# Nanobody mutations against a clostridial 8-oxo-dGTP diphosphatase

Target, 8-oxo-dGTP diphosphatase from Clostridia (possibly one domain): MAEYWDIYNKNFEKINKRVKRGDKLEDDEYHLVINAWIVNSKGEFLITQRVATKPHPLMWECTGGSAIEGDNPLDACVREIKEEVGLDIDVKTARHIGTTIRYYKNCPDILDVWLFKSDADISEITIQEEEVNDVMWADKKKILDLHYAGKFEANAFFGDVISKSEF

Starting nanobody: QVQLVESGGGLVQPGRSLRLSCAASGYPVSYLLVAWYRQAPGKQRELVASIDYRGDTDYADSVKGRFTISRDNGKNTVYLQMNSLKPEDTAVYYCNVDFNDYWGQGTQVTVSS

A model of the two together, with the target as the first chain:
Amino acid sequence: MAEYWDIYNKNFEKINKRVKRGDKLEDDEYHLVINAWIVNSKGEFLITQRVATKPHPLMWECTGGSAIEGDNPLDACVREIKEEVGLDIDVKTARHIGTTIRYYKNCPDILDVWLFKSDADISEITIQEEEVNDVMWADKKKILDLHYAGKFEANAFFGDVISKSEF
Amino acid sequence: QVQLVESGGGLVQPGRSLRLSCAASGYPVSYLLVAWYRQAPGKQRELVASIDYRGDTDYADSVKGRFTISRDNGKNTVYLQMNSLKPEDTAVYYCNVDFNDYWGQGTQVTVSS
């Protein structure tokens, strides 16, 4: 099934346009990408490892992905969390961290970063094996160790999330 | 990132109406979970009404049927229409998004003859 992206202007407003995933975007057109961080009451974050067969193989990251046609940012977060780690996240715990534009050639995007709360046990996690190799609850020190070892995908607002986020 | 400014409070007689405004800037209010809270002197802050990003609303029992929360995405503003006001509605009213640690100054509503 072909996926379509809604298109936004630089002010994060949907314009009346959609494009097929992977198609070239025009100047000043952006698609939406979300990052959805999840923290538990122990101050640990749920992180996933990318499969070896995809770009940036075996890198650790927070949940994320492109919004599809019809998504609001939180719709995209909820859908991606369910797909990647099998959790039905409570949107009432959502906290907006930040928004920025990434100027990739021919495919610029708006990155919208959110934080959620969950105390799900690791046994409740069901990874999407086509995309995710492994999953863990990791404390701040573990994530920083992975980052300094070059094994963590640190997108915008990474420092804000891990330095000040609490349950 | 998002900034919210409350306005529209005042002194009114019982039975009258007021409309409060929560003007947002820096992020589209249509993507947010927005709620009105109130705090009377000596009491804890309480949730009054909420509207989520899908447009679903919820109300405290004490205001249900009298207050209406709504959103105007073009003005990036959330409203609280308060009808049939009672002296017990007297409070400072605040709007906030999600679980935000920062609260504005709010807007005072005083219902008295």
């Amino acid at each position: 099934m072909a996926e379509y992206w809604d298109i936004y202007n630089k002010n994060f407003e949907k314009i009346n346009k959609r494009v097929k995933r992977g198609d070239k975007l025009e100047d000043d057109e952006y698609h939406l990408v979300i990052n959805a961080w999840i923290v538990n009451s122990k101050g640990e974050f749920l992180i996933t490892q990318r499969v070896a067969t995809k770009p940036h193989p075996l890198m650790w990251e927070c949940t994320g992905g492109s919004a599809i046609e019809g998504d609001n940012p939180l719709d995209a977060c909820v859908r991606e969390i369910k797909e990647e780690v099998g959790l039905d996240i409570d949107v009432k715990t959502a906290r907006h961290i930040g928004t920025t534009i990434r100027y990739y050639k021919n495919c610029p995007d708006i990155l919208d970063v959110w934080l959620f709360k969950s105390d799900a046990d690791i046994s409740e996690i069901t990874i999407q094996e086509e995309e995710v190799n492994d999953v863990m609850w990791a404390d701040k020190k573990k994530i920083l160790d992975l980052h300094y070892a070059g094994k963590f995908e640190a997108n915008a607002f990474f420092g804000d999330v891990i330095s000040k986020s609490e349950f | 990132q998002v900034q919210l400014v409350e306005s529209g409070g005042g002194l009114v007689q019982p039975g009258r109406s007021l409309r409060l405004s929560c003007a947002a800037s820096g992020y589209p209010v249509s993507y947010l979970l927005v709620a009105w809270y109130r705090q009377a002197p000596g009491k804890q802050r309480e949730l009054v009404a909420s509207i989520d990003y899908r447009g679903d609303t919820d109300y405290a029992d004490s205001v249900k049927g009298r207050f209406t929360i709504s959103r105007d995405n073009g003005k990036n503003t959330v409203y609280l229409q308060m009808n049939s006001l009672k002296p017990e509605d007297t409070a400072v009213y605040y709007c906030n998004v999600d679980f935000n640690d920062y609260w504005g100054q709010g807007t005072q509503v005083t219902v008295s003859s």

Residues are numbered sequentially along each chain, without an antibody numbering scheme. The target's site spans helix residues P73 to D75 and V91 to T93, strand residues including R95, H96, D112 and W114, and loop residues including F12, N72 and A94.

All structures and outcomes here are computed predictions, and real binding may differ. Every variant mutates the binder and is compared with the baseline, the best design so far.

## Y31R

Problem: Does Y31R leave predicted binding unchanged?

Solution: No, it falls sharply. The binder's Y31, in CDR1, hydrogen-bonds to the backbone of target F12 and packs against F12, N72 and P73. Arginine can donate hydrogen bonds but has no aromatic ring, and the variant cannot be placed confidently on the target. The starting design remains the baseline.

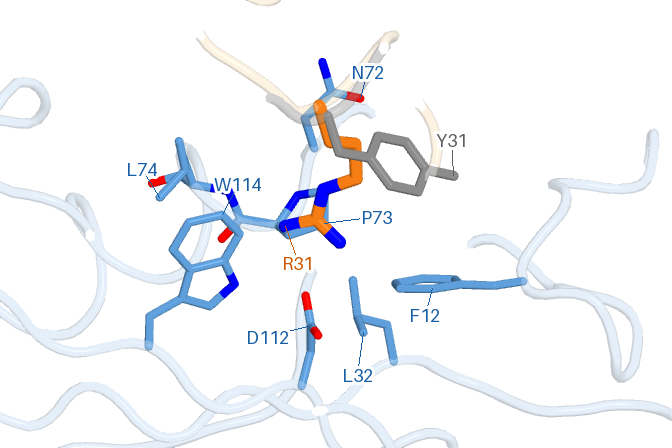
Y31R overlaid on the baseline pose near target F12, N72 and P73, with the old side chain gray, the new one orange and target residues blue. Only one of the repeated predictions is pictured each time, with dashes for its possible hydrogen bonds; the description keeps to bonds found in a majority of the models.

## Y31M

Problem: Is Y31M predicted to bind more strongly or more weakly than the baseline?

Solution: Much more weakly, and it is dropped. Methionine is hydrophobic but lacks tyrosine's flat face and the hydroxyl that can bond to the target's F12 backbone. No reliable pose emerges, suggesting that hydrophobicity alone is insufficient here.

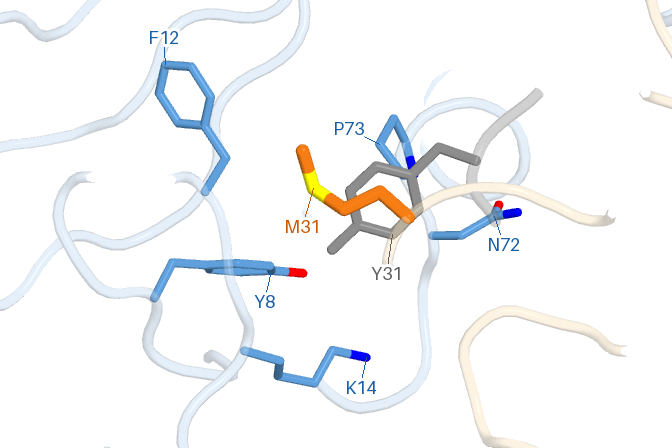
Y31M beside target F12, N72 and P73.

## Y31P

Problem: True or false: Y31P boosts predicted affinity.

Solution: False; it drops steeply, so Y31 stays. Proline offers little reach toward target F12 and P73, and it restricts the backbone of CDR1. Either effect could explain why the binder's position becomes uncertain.

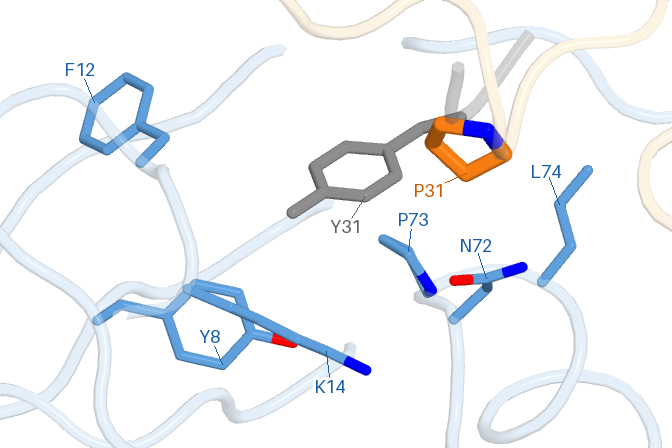
Y31P with target F12, N72 and P73.

## Y27A and Y53F

Problem: Do Y27A and Y53F strengthen modelled binding?

Solution: No, it becomes far weaker, and neither is kept. The binder's Y27, in CDR1, lies against target F12, H96, D112 and W114 and hydrogen-bonds to D112. Its Y53, in CDR2, touches target L74, D75 and V91 and hydrogen-bonds to D75. The pair removes one ring and both hydroxyls, leaving no dependable pose and no way to divide the blame.

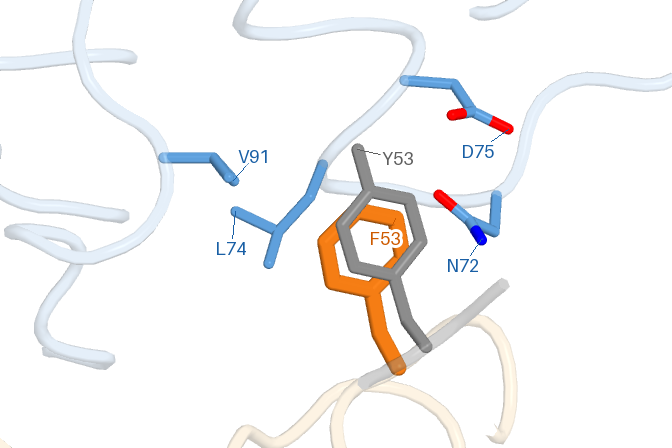
Y53F near target L74, D75 and V91.

## Y27N and L33F

Problem: Should we expect Y27N with L33F to leave binding intact or change it?

Solution: Expect a large change for the worse; the baseline stands. Asparagine is too small to cover the surface that Y27 does, while phenylalanine enlarges a CDR1 side chain resting on target V91. With the pose unresolved, their separate effects are unknown.

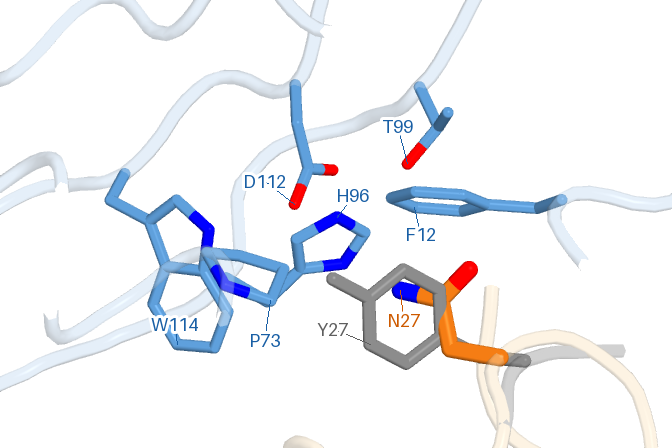
Y27N overlaid on the baseline pose near target F12, H96, D112 and W114.

## Y31I

Problem: Does Y31I tend to improve or spoil predicted binding?

Solution: It spoils it badly and is discarded. Isoleucine branches close to the backbone and has no polar tip, so it probably cannot reproduce tyrosine's fit against target F12 and P73. The model finds no convincing arrangement.

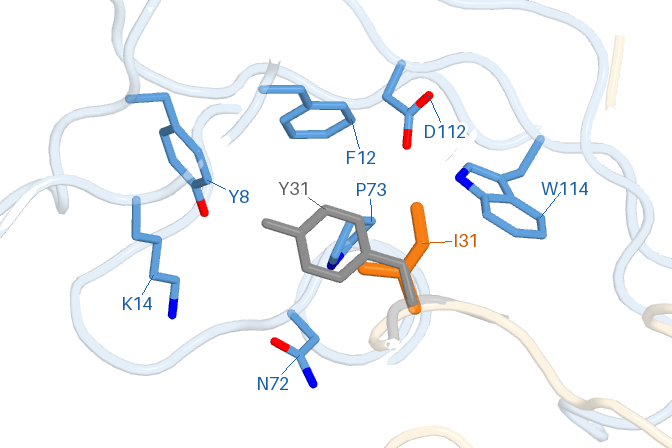
Y31I overlaid on the baseline pose beside target F12, N72 and P73.

## Y31E and D98K

Problem: Is computed binding unchanged by Y31E with D98K?

Solution: No, it goes down greatly, and the pair is set aside. Glutamate replaces the ring beside target F12 with a negative charge. Lysine reverses the charge of a CDR3 residue touching target A94 and R95, and might repel that arginine. The pose is uncertain, but since losing Y31 is already costly, D98K cannot be judged.

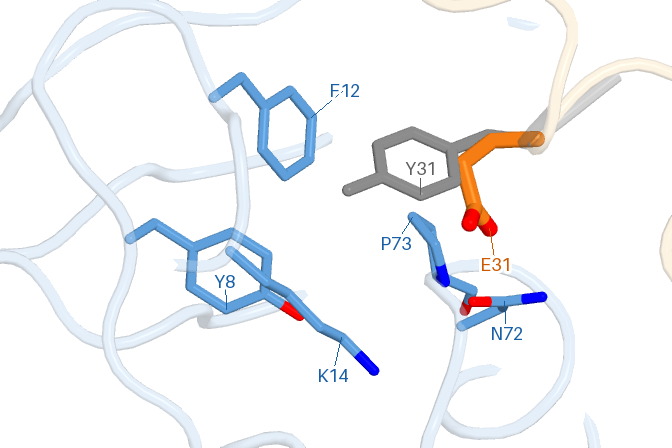
Y31E near target F12, N72 and P73.

## V29I and R54S

Problem: Do V29I and R54S make a stronger or a weaker predicted binder?

Solution: A weaker one, though less drastically than the earlier variants, and neither is retained. V29, in CDR1, has no steady target contact, whereas R54, in CDR2, forms a salt bridge with target D75. Serine cannot supply that charge, a plausible reason for the unsettled pose, although isoleucine could also disturb CDR1.

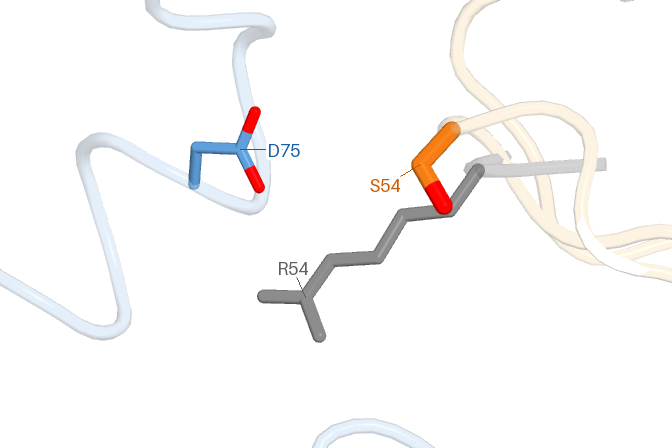
R54S beside target D75.

## F99N

Problem: True or false: F99N raises predicted affinity.

Solution: True, it goes up. In CDR3, F99 packs against target R95. Asparagine instead touches target T93 and hydrogen-bonds to the backbone of K92, T93 and A94. Its small amide, both donor and acceptor, seems to suit the exposed backbone where the helix ends. F99N joins the baseline.

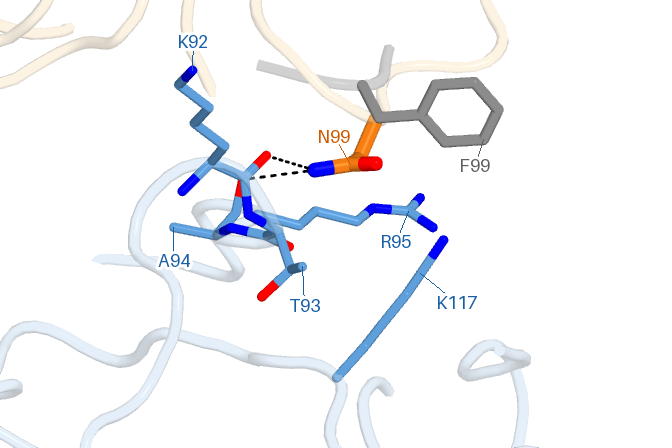
F99N with target K92, T93, A94 and R95.

## Y31K

Problem: Does Y31K strengthen predicted binding in the new baseline?

Solution: No, it weakens it greatly, and Y31 is retained. Lysine can donate a hydrogen bond, but its flexible, charged chain is probably a poor substitute for a ring against target F12 and P73. Even with N99 present, no trustworthy pose appears.

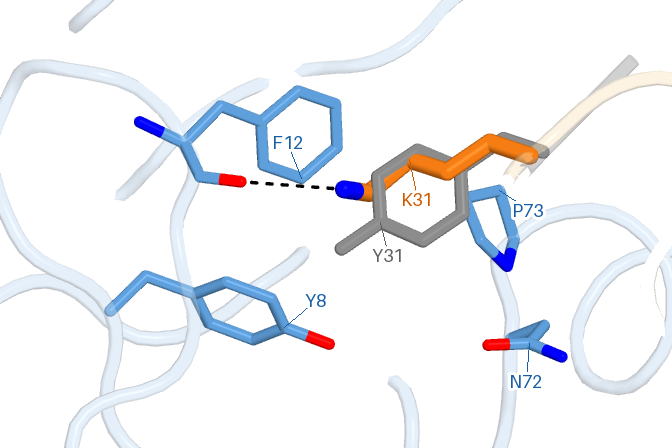
Y31K near target F12, N72 and P73.

## Y27R

Problem: Should we expect Y27R to preserve binding or alter it?

Solution: Expect it to be far worse, so the baseline holds. Arginine could in principle pair with target D112, yet the model cannot settle on a complex. Tyrosine's packing against target F12, H96 and W114 apparently matters more than a complementary charge.

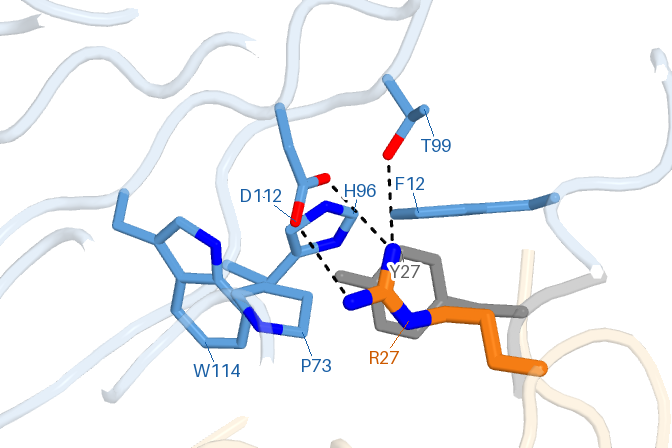
Y27R among target F12, H96, D112 and W114.

## Y27I and Y53H

Problem: Does combining Y27I with Y53H help or harm modelled binding?

Solution: It harms it severely, and both are dropped. Isoleucine cannot hydrogen-bond to target D112. Histidine is shorter than Y53, which now touches target N72 as well as L74 and V91 and bonds to D75. The binder has no clear placement, and either mutation could be responsible.

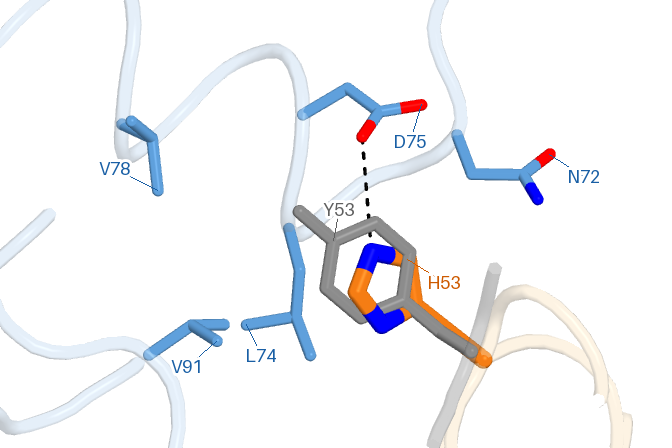
Y53H beside target N72, L74, D75 and V91.

## L33F and D98Y

Problem: Do L33F and D98Y leave predicted binding unchanged?

Solution: No, it rises substantially. In the baseline, L33 touches only target L74, and D98 just grazes K92 and A94. Now F33 spans target L74, V91 and K92, Y98 rests against K92, and the binder's unchanged L32 gains contact with target W114.

The rings plausibly cover the hydrophobic patch and lysine's carbon chain more fully, though neither can take sole credit. The earlier setback with L33F may therefore have come from Y27N. Both mutations join F99N in the baseline.

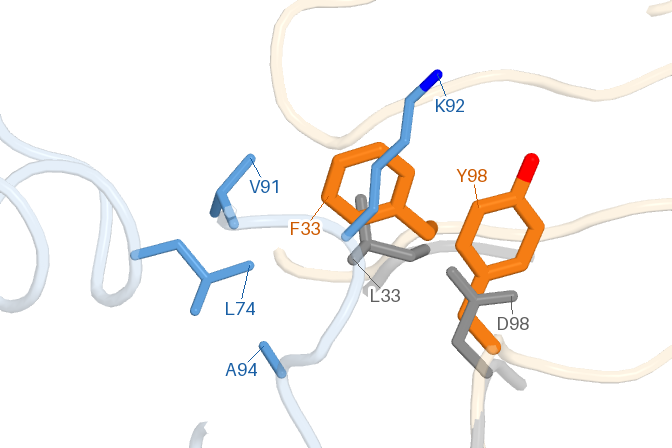
L33F and D98Y with target L74, V91, K92 and A94.

## Y27D

Problem: Is Y27D a stronger or a weaker predicted binder than this baseline?

Solution: A far weaker one, and it is not adopted. Aspartate gives up the ring and would bring a negative charge near target D112. Repulsion may contribute to the doubtful pose, but arginine also fares poorly, so lost packing is the likelier shared cause.

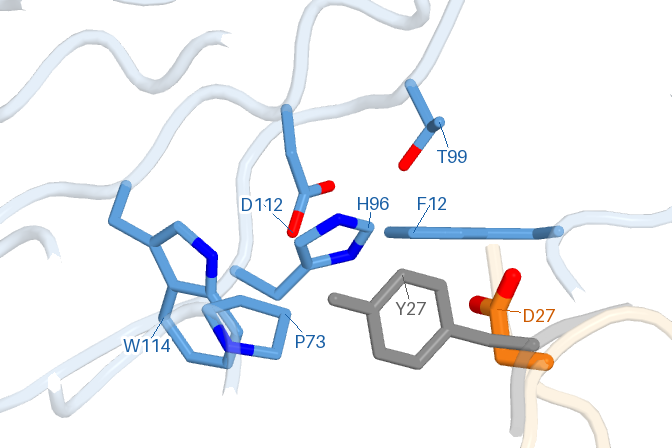
Y27D overlaid on the baseline pose near target F12, H96, D112 and W114.

## R54W and N99L

Problem: True or false: R54W with N99L boosts computed affinity.

Solution: False; it falls a long way, and the baseline is kept. Tryptophan cannot form the salt bridge to target D75, and leucine's side chain cannot hydrogen-bond to the backbone of target K92 to A94. No credible pose results, and the two costs cannot be separated.

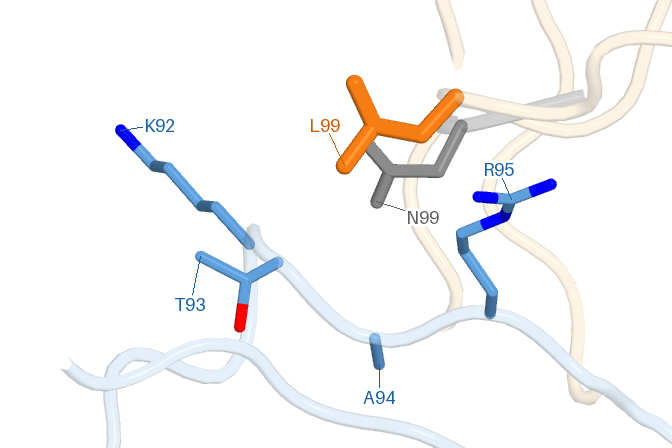
N99L beside target K92, T93, A94 and R95.

## Y27S

Problem: Does Y27S strengthen predicted binding?

Solution: No, it becomes much weaker, and Y27 stays. Serine keeps a hydroxyl, but probably too close to the backbone to reach target D112, and offers little surface to F12, H96 or W114. The binder's placement is again unreliable.

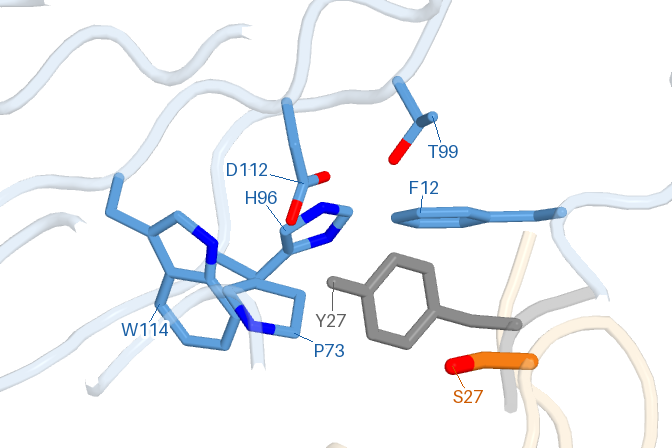
Y27S with target F12, H96, D112 and W114.

## Y98P and N99F

Problem: Should we expect Y98P with N99F to leave binding intact or change it?

Solution: Expect a large change for the worse; neither is carried forward. P98 only brushes target K92 and A94. F99 packs against target T93 and R95 without asparagine's hydrogen bonds, and the binder's L32 loses contact with target W114. This fits the earlier preference for N99, although proline may also reshape CDR3.

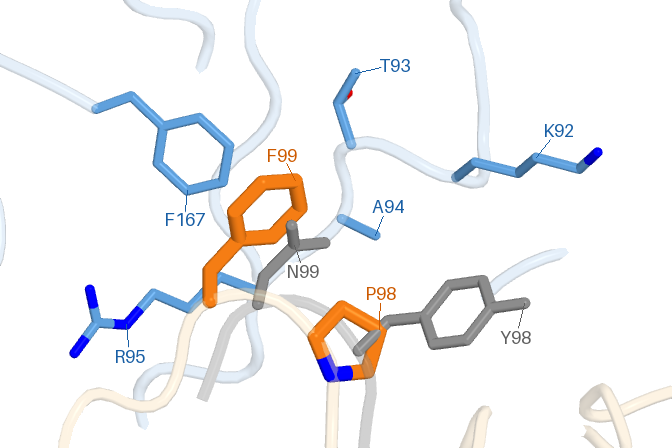
Y98P and N99F near target K92, T93, A94 and R95.

## The final design

The best design carries L33F, D98Y and F99N. It is predicted to bind far better than the start, with moderate confidence in the modelled interface.

Final sequence: QVQLVESGGGLVQPGRSLRLSCAASGYPVSYLFVAWYRQAPGKQRELVASIDYRGDTDYADSVKGRFTISRDNGKNTVYLQMNSLKPEDTAVYYCNVYNNDYWGQGTQVTVSS

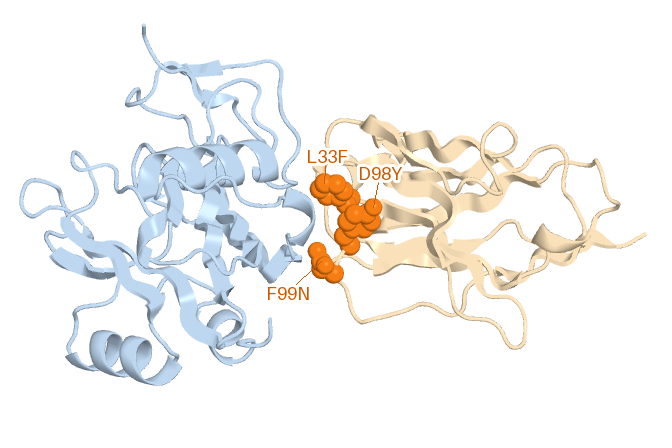
The final complex, with the target pale blue, the binder pale orange and side chains that differ from the start as orange spheres.

## What this target wants

The predictions favor two tyrosines in the binder's CDR1: Y27 against target F12, H96 and W114, hydrogen-bonded to D112, and Y31 against F12, N72 and P73, hydrogen-bonded to the F12 backbone. Every replacement tried fares far worse, though other aromatic residues are untested.

Around target L74, V91 and K92, they favor the rings of F33 and Y98, supported as a pair. At binder position 99, they favor a small amide that can bond to the backbone of target K92 to A94. The binder's Y53 and R54 meet target D75 with a hydrogen bond and a salt bridge, and appear worth keeping, although each is changed only alongside another mutation.

The predictions argue against small, aliphatic or charged residues at 27 and 31, and more tentatively against hydrophobic residues at 99, proline at 98 and losing the positive charge at 54.